User: Which surface does this nanobody cover on its target, a transmembrane protein from Sphingomonas?

Target: MSNVQIQYPAAIVEPGTTFFQQAKLWLIDAAGLEKDALHIYFALILLFGSVWLFRWPLRSWKPFALILAFALIGEAWDIRDGLLTRVPLAVSVPLSLHDLWNTMFWPLAILLLARFTRVFDGQPAAVGPLDE

Starting nanobody: QVQLQESGGGLVQAGGSLRLSCAASGSTSSIYTMGWYRQAPGKQRELVAHSIGGHYTNYADSVKGRFTISRDNAKNTVYLQMNSLKPEDTAVYYCNAHESLFYFLNFRYWGQGTQVTVSS

Co-folded model of the target and the binder:
Amino acid sequence: MSNVQIQYPAAIVEPGTTFFQQAKLWLIDAAGLEKDALHIYFALILLFGSVWLFRWPLRSWKPFALILAFALIGEAWDIRDGLLTRVPLAVSVPLSLHDLWNTMFWPLAILLLARFTRVFDGQPAAVGPLDE
Amino acid sequence: QVQLQESGGGLVQAGGSLRLSCAASGSTSSIYTMGWYRQAPGKQRELVAHSIGGHYTNYADSVKGRFTISRDNAKNTVYLQMNSLKPEDTAVYYCNAHESLFYFLNFRYWGQGTQVTVSS
């Protein structure tokens, strides 16, 4: 008769109705960040957090691959959720590409800067009177 | 968070028209679907119409050609123009919004509902 799952869940569904979900929403609201900014900050936090936690150099592909894997899994999940609620791919795919752009731009840029420039190299210690 | 405020319900004679409005307030930049459900006494809540991304609309078969959903993205407001109303359309009409804020953070919001009564 019907395979539509969105019709029969609770007649009123409150987002973040559990204490845990409400705490997440409060933290996001308190940060005061728009959706695009959330993706950029998340990517940078994961980039530098994984570098710090796992002692990976910035030139390594590992931080980039980690962020990309999370983003692709998250986008696949969000597209699936949209399909279950009758959102067509013509809407979901451009939104996913926008989110991927926001997530992956700076991790890629930082990787390339670390691999192909000296922008992250330290300054040699000053020797002699040139700094005096 | 998002709050939804419905308006425009009431009593109308069969063949008449009503226009429902639903205004979204709060953190609304991540809302991509807004629409209307209805629930008649003793029945399950059913989809009436969705406006998805401001470009796509879905209608229940029972209302196609009679109801029109429209959306004003600048005001974060969705409208339901209900024409050629029938007594079968009598129900509480609920505004609904779907938000995708971030990866895995998808939320649904409901208004409190507005009564539409169609007398014969």
């Amino acid at each position: 008769m019907s395979n539509v799952q969105i019709q029969y869940p609770a007649a009123i569904v409150e987002p973040g109705t559990t204490f845990f979900q409400q705490a997440k929403l409060w933290l996001i609201d308190a940060a005061g960040l728009e959706k695009d900014a959330l993706h950029i900050y998340f990517a940078l936090i994961l980039l530098f957090g994984s570098v710090w936690l796992f002692r990976w150099p910035l030139r390594s592909w590992k931080p980039f691959a980690l962020i990309l894997a999370f983003a692709l899994i998250g986008e696949a999940w969000d597209i699936r959720d949209g399909l279950l609620t009758r959102v067509p791919l013509a809407v979901s795919v451009p939104l996913s590409l926008h989110d991927l752009w926001n997530t992956m731009f700076w991790p890629l840029a930082i990787l390339l800067l670390a691999r192909f420039t000296r922008v992250f190299d330290g300054q040699p210690a000053a020797v002699g009177p040139l700094d005096e | 968070q998002v709050q939804l405020q419905e308006s425009g319900g009431g009593l109308v004679q069969a063949g008449g028209s009503l226009r429902l409005s639903c205004a979204a307030s709060g953190s609304t930049s991540s809302i991509y679907t807004m629409g209307w459900y209805r629930q008649a006494p003793g029945k399950q809540r059913e989809l009436v119409a969705h406006s998805i991304g401001g470009h796509y609309t879905n209608y229940a078969d029972s209302v196609k050609g009679r109801f029109t959903i429209s959306r004003d993205n600048a005001k974060n407001t969705v409208y339901l123009q209900m024409n050629s109303l029938k007594p079968e359309d009598t129900a509480v009409y609920y505004c609904n919004a779907h938000e995708s804020l971030f990866y895995f953070l998808n939320f649904r919001y409901w208004g409190q509902g507005t009564q539409v009564t169609v007398s014969s």

Model: A mostly helical face with adjoining loops, where nonpolar side chains lie among charged ones. The binder's CDR3 makes most of the contacts. Numbering runs sequentially along each chain, without an antibody scheme. Every structure and every shift in binding described here is computed, not measured.

User: Is changing the binder's tyrosine 103 to methionine harmful or helpful?

Model: Harmful, by prediction. In CDR3, Tyr103 rests against target His39, Phe70, Ala71, Gly74 and Glu75 and hydrogen-bonds to target Thr103. Methionine has neither ring nor hydroxyl, and the mutant finds no reliable placement. The starting design remains the incumbent, the best so far.

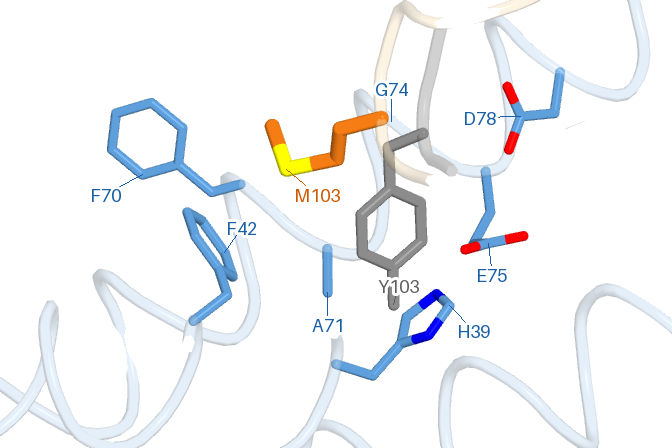
Tyrosine 103 to methionine near target His39, Phe70 and Glu75, with the old side chain gray, the new one orange and target residues blue. These views use one predicted model apiece and draw its polar contacts as dashes; the discussion ignores those that don't recur across predictions.

User: How would you classify isoleucine 52 to valine with tyrosine 103 to phenylalanine?

Model: As affinity-reducing in the model, so neither is kept. Valine shortens a CDR2 side chain that touches target Val91, while phenylalanine removes the hydroxyl that bonds to target Thr103. The pose becomes uncertain, and either change could be responsible.

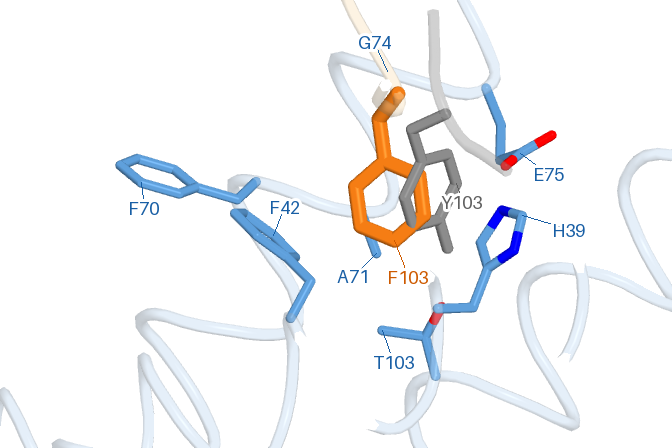
Tyrosine 103 to phenylalanine beside target His39, Glu75 and Thr103.

User: Does serine 27 to arginine make it a weaker binder?

Model: No, a stronger one is predicted. Ser27 in CDR1 has no lasting contact with the target, whereas the long, positive arginine forms a salt bridge with target Asp29 as the pose adjusts. That charge pairing probably explains the gain, and this mutant becomes the incumbent.

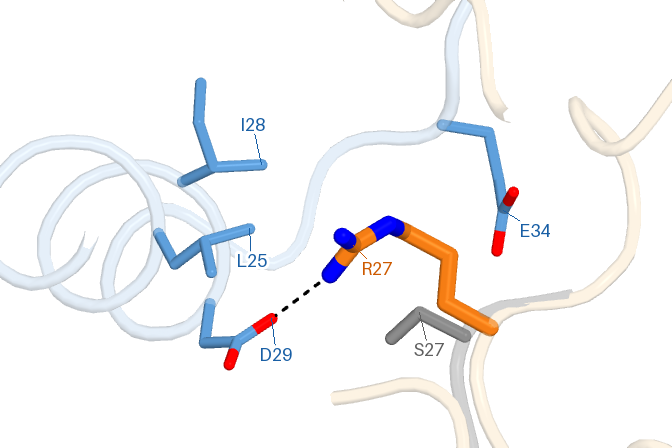
Serine 27 to arginine near target Asp29 and Glu34.

User: Where does tyrosine 103 to valine rank against the incumbent?

Model: Below it in predicted binding. Valine touches only target Gly74, giving up the ring's broad packing and its hydrogen bonds to target Glu75 and Thr103. The binder's neighbouring Phe102 and Phe104 also lose some packing, and new contacts elsewhere apparently cannot compensate. Tyr103 stays.

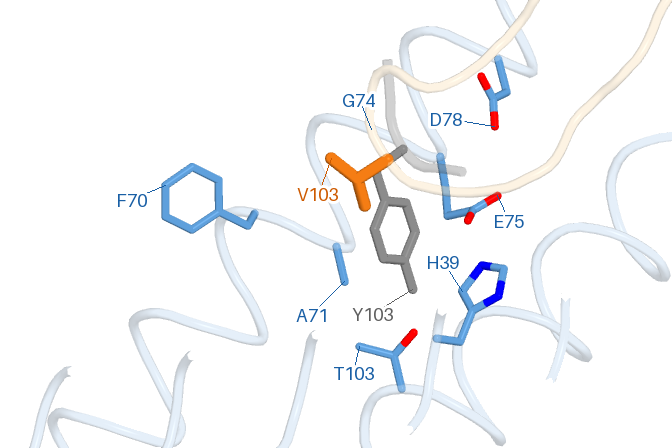
Tyrosine 103 to valine near target Gly74, Glu75 and Thr103.

User: Is asparagine 106 to arginine a favourable change?

Model: Neutral, as modelled. Asn106 in CDR3 already hydrogen-bonds to target Asp78. Arginine makes a salt bridge with that residue and bonds to its backbone, but the pose moves and the binder's Gln112 leaves target Tyr8. The gains and losses may cancel, and the incumbent keeps asparagine.

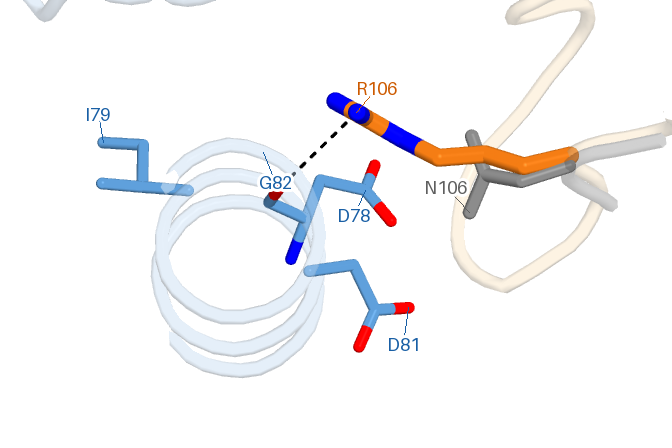
Asparagine 106 to arginine beside target Asp78 and Asp81.

User: Do tyrosine 32 to leucine and asparagine 58 to aspartate together help or harm?

Model: They are predicted to help, and both carry forward. In CDR1, leucine touches target Val87 just as tyrosine does. In CDR2, Asn58 only grazes target Arg86, while the negative aspartate lies against it and forms a salt bridge. That is the more visible explanation, though neither change is tested alone.

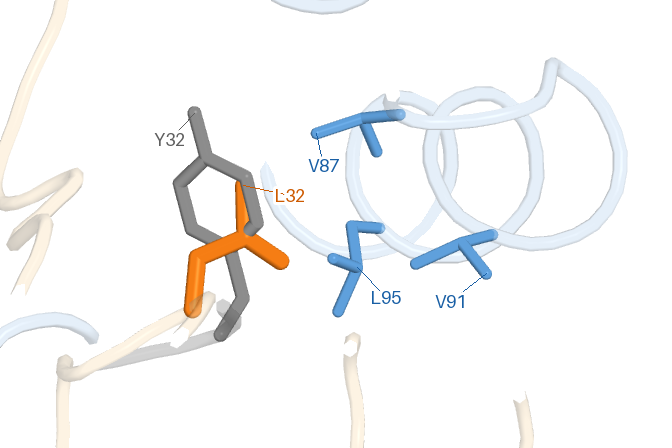
Tyrosine 32 to leucine near target Val87, Val91 and Leu95.

User: What class does serine 100 to asparagine with leucine 101 to arginine fall into?

Model: Affinity-enhancing, by prediction, giving a new incumbent. In CDR3, Asn100 keeps serine's backbone hydrogen bond to target Lys35 and adds bonds to target Lys35 and Asp78. Arg101 gives up leucine's packing on target Lys35 and Leu38, still touches Ile28 and pairs with Asp29. The pose shifts, and the binder's Arg27 gains a salt bridge to target Glu34. This acidic patch seems to suit positive partners.

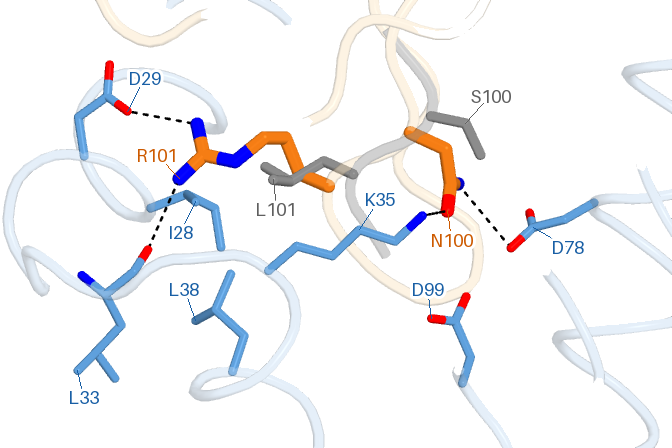
Serine 100 to asparagine and leucine 101 to arginine near target Asp29, Lys35 and Asp78.

User: Is binding weaker with serine 29 to glycine, tyrosine 103 to asparagine and arginine 108 to tryptophan?

Model: Yes, it is computed to be weaker, so the incumbent stands. Glycine in CDR1 loses serine's hydrogen bond to target Glu34. Asn103 bonds to target Gly74, Glu75 and Asp78 but lacks most of the ring's packing. Trp108 in CDR3 leans on target Thr85, forfeiting arginine's hydrogen bond there and its salt bridge to target Asp81. Any of these could contribute.

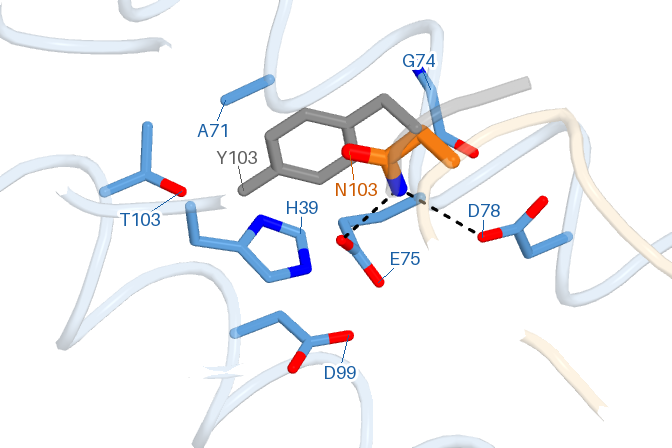
Tyrosine 103 to asparagine near target Gly74, Glu75 and Asp78.

User: How does returning arginine 101 to leucine compare with the incumbent?

Model: It ranks lower in the predictions. Leucine regains packing on target Lys35 and Leu38, but the salt bridge to target Asp29 goes, as does the one from the binder's Arg27 to target Glu34. With Asn100 still present, this isolates a benefit from Arg101, which stays. Charge appears to be worth more here than extra nonpolar contact.

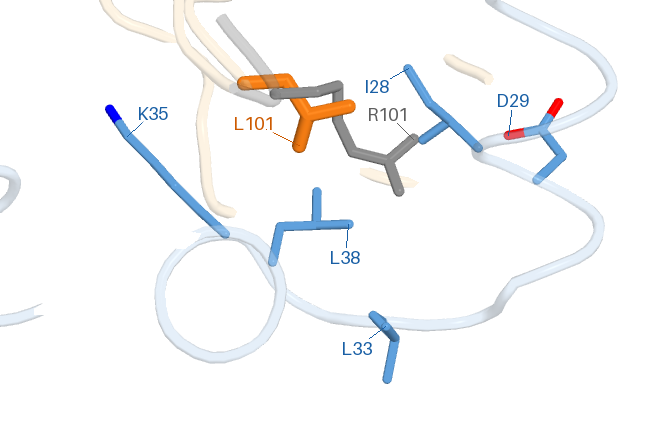
Arginine 101 to leucine near target Ile28, Asp29 and Leu38.

User: Are glycine 53 to leucine, histidine 98 to tyrosine and arginine 108 to histidine favourable together?

Model: Yes, the prediction is favourable, and all three enter the incumbent. Leu53 in CDR2 reaches target Val91, where glycine offers no side chain. In CDR3, His98 only brushes target Asp81 and Thr85, while the longer tyrosine lies across Asp81, Gly82, Thr85 and Val87, hydrogen-bonding to Asp81 and the Gly82 backbone. His108 loses the salt bridge to target Asp81, keeps the bond to Thr85 and touches Ile12 and Val13. Fuller coverage plausibly helps, but the credit cannot be divided.

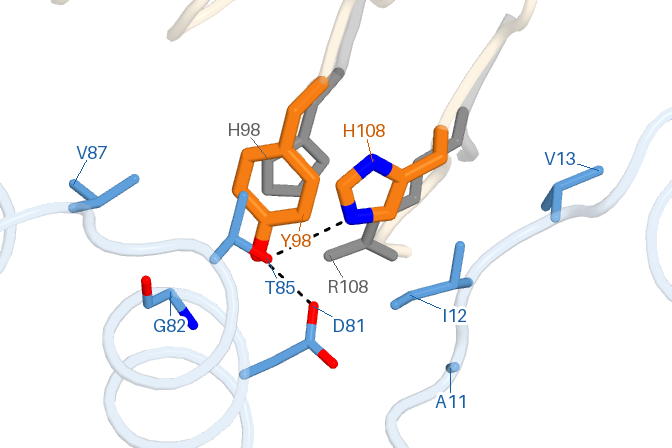
Histidine 98 to tyrosine and arginine 108 to histidine near target Val13, Asp81 and Thr85.

User: Helpful or harmful: leucine 53 to arginine, tyrosine 98 to isoleucine and phenylalanine 102 to tryptophan?

Model: Very harmful, according to the model, and none is kept. Arg53 leaves target Val91 and scarcely reaches Leu95, a nonpolar area ill suited to a charge. Ile98 retains only contact with target Thr85 and loses tyrosine's hydrogen bonds. Trp102 preserves phenylalanine's contacts with target Leu38, His39 and Phe42 and adds Ile28, so the visible losses are at the other positions, though its bulk may also cost something.

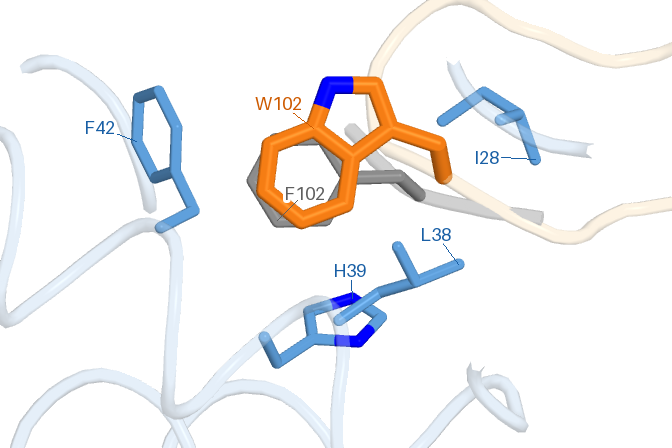
Phenylalanine 102 to tryptophan among target Ile28, Leu38, His39 and Phe42.

User: How do you classify arginine 101 to leucine combined with phenylalanine 102 to leucine?

Model: As affinity-reducing in the predictions, leaving the incumbent in place. Leu101 again trades the salt bridge to target Asp29 for packing, and the pose moves. Leu102 touches the same target residues as phenylalanine. Since Leu101 alone is already predicted to hurt, this says little about Leu102.

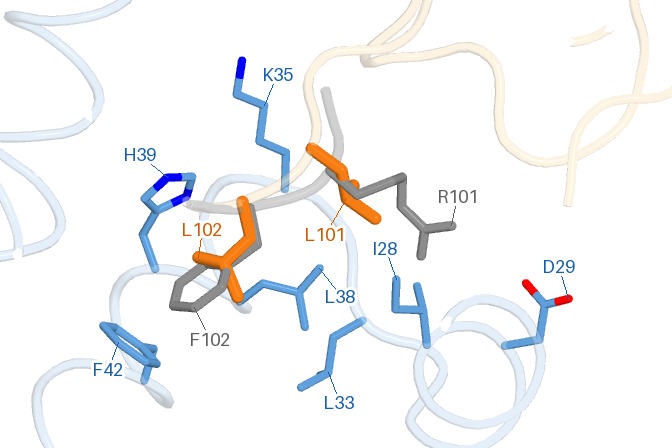
Arginine 101 to leucine and phenylalanine 102 to leucine near target Asp29, Leu38 and Phe42.

User: Does tyrosine 103 to histidine weaken binding?

Model: Yes, weaker binding is expected. Histidine still packs against target His39, Gly74 and Glu75 and hydrogen-bonds to Glu75 and Asp78, but it loses Phe70, Ala71 and Thr103. A smaller polar ring seems unable to fill the site, so tyrosine remains.

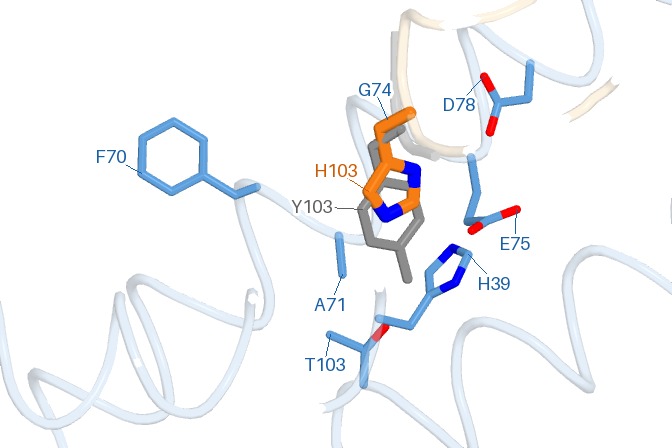
Tyrosine 103 to histidine near target His39, Glu75 and Asp78.

User: Where does the mutant with threonine 33 to tyrosine and isoleucine 52 to leucine rank?

Model: Far below the incumbent in predicted binding, so both are dropped. Thr33 in CDR1 hardly meets target Val87, while tyrosine packs there and bonds to target Thr85. Leu52 abandons isoleucine's contacts with target Pro88 and Val91 for Val87. The binder's Tyr98 also loses its hold on target Gly82. Crowding around target Val87 is possible, but the contacts do not fully explain so large a drop.

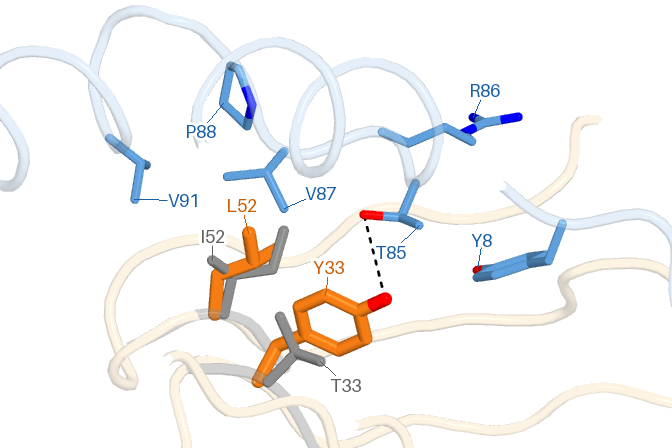
Threonine 33 to tyrosine and isoleucine 52 to leucine near target Thr85, Val87, Pro88 and Val91.

User: Is leucine 105 to tyrosine favourable?

Model: Yes, as computed, and it joins the incumbent. Both side chains sit in CDR3 against target Lys24 and Ile28, so the position's own partners do not explain the gain. The pose shifts, letting the binder's Phe104 backbone bond to target Lys24 and its Phe107 touch target Ile28, while its Leu53 leaves target Val91. The broader ring may seat the loop better.

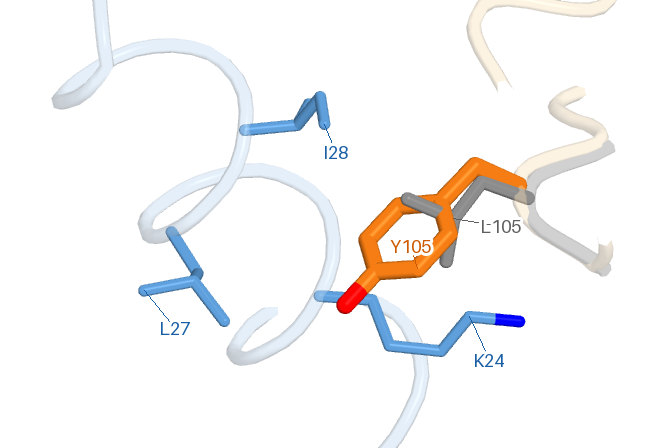
Leucine 105 to tyrosine beside target Lys24, Leu27 and Ile28.

User: Do phenylalanine 104 to tyrosine, tyrosine 105 to asparagine and tyrosine 109 to aspartate help or harm?

Model: They are predicted to do great harm, and the incumbent holds. Phe104 lies against target Phe70, Ile73, Gly74 and Trp77, Tyr105 against target Lys24 and Ile28, and Tyr109 against target Leu25. Each change makes a largely nonpolar CDR3 contact more polar, a plausible cause, but without a dependable pose none can be singled out.

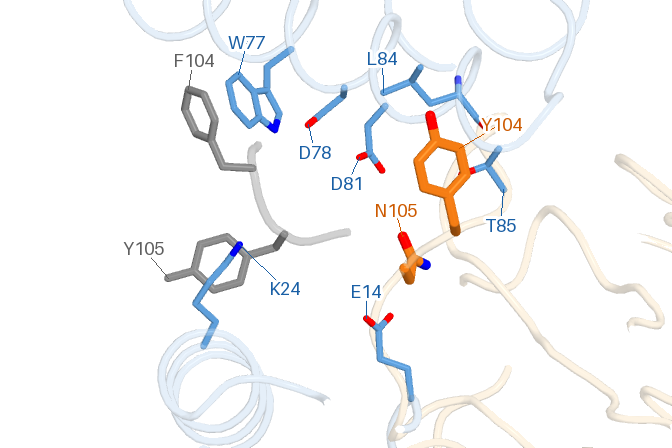
Phenylalanine 104 to tyrosine and tyrosine 105 to asparagine, laid onto the earlier design's pose, near target Lys24 and Trp77.

User: How would you classify phenylalanine 102 to asparagine with tyrosine 103 to glutamine?

Model: As strongly affinity-reducing in the model, so neither is adopted. Small amides replace the adjacent rings that cover target Leu38, His39, Phe42 and Phe70, and no convincing complex emerges. Losing so much packing surface is the likely reason.

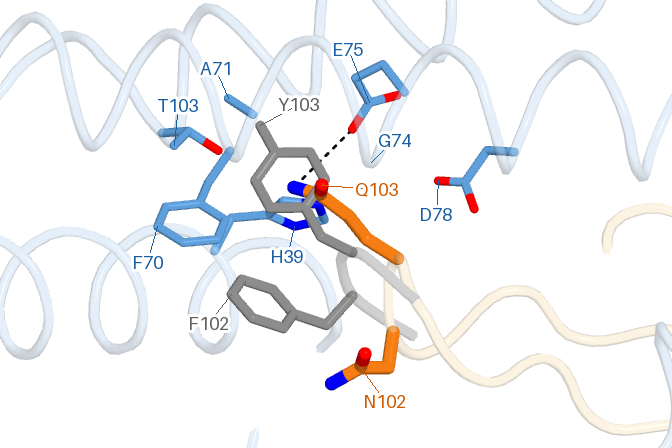
Phenylalanine 102 to asparagine and tyrosine 103 to glutamine near target His39, Phe70 and Glu75.

User: Which design is best overall?

Model: The incumbent carrying Arg27, Leu32, Leu53, Asp58, Tyr98, Asn100, Arg101, Tyr105 and His108. It is predicted to bind far better than the start, with a confidently modelled interface.

Final nanobody: QVQLQESGGGLVQAGGSLRLSCAASGRTSSILTMGWYRQAPGKQRELVAHSILGHYTDYADSVKGRFTISRDNAKNTVYLQMNSLKPEDTAVYYCNAYENRFYFYNFHYWGQGTQVTVSS

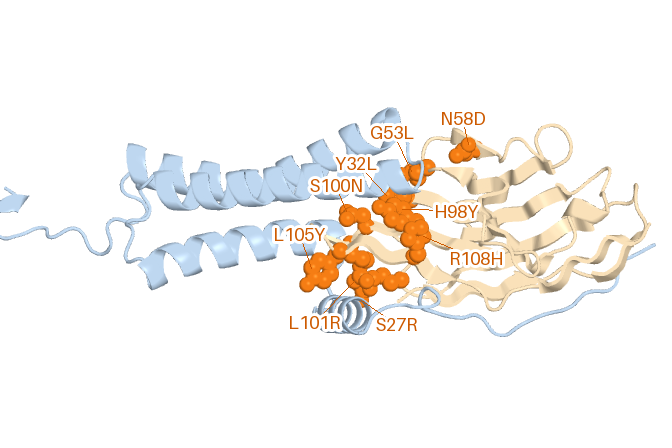
The whole final complex, with the target pale blue, the binder pale orange and side chains that differ from the start as orange spheres.

User: What does this target want from a binder?

Model: The predictions favour an aromatic CDR3 core: Phe102 against target Leu38, His39 and Phe42, Tyr103 packed by target Gly74 and bonded to target Glu75 and Thr103, Phe104 against target Ile73 and Trp77, and Tyr105 over target Lys24 and Ile28. Tyr103 is the best supported, since every mutant replacing it falls behind.

Around that core they favour complementary charge, with Arg27 and Arg101 facing target Glu34 and Asp29. With less certainty, because the changes come in groups, they favour Asp58 by target Arg86, Asn100 by target Lys35, Tyr98 and His108 near target Thr85, and nonpolar Ile52 and Leu53 by target Val91 and Leu95.

They disfavour shrinking the core rings or swapping them for small polar groups, removing the charge at binder position 101, and combining Tyr33 with Leu52. Added contacts alone are no guarantee, as the binder's Arg106 makes a new salt bridge with no predicted gain.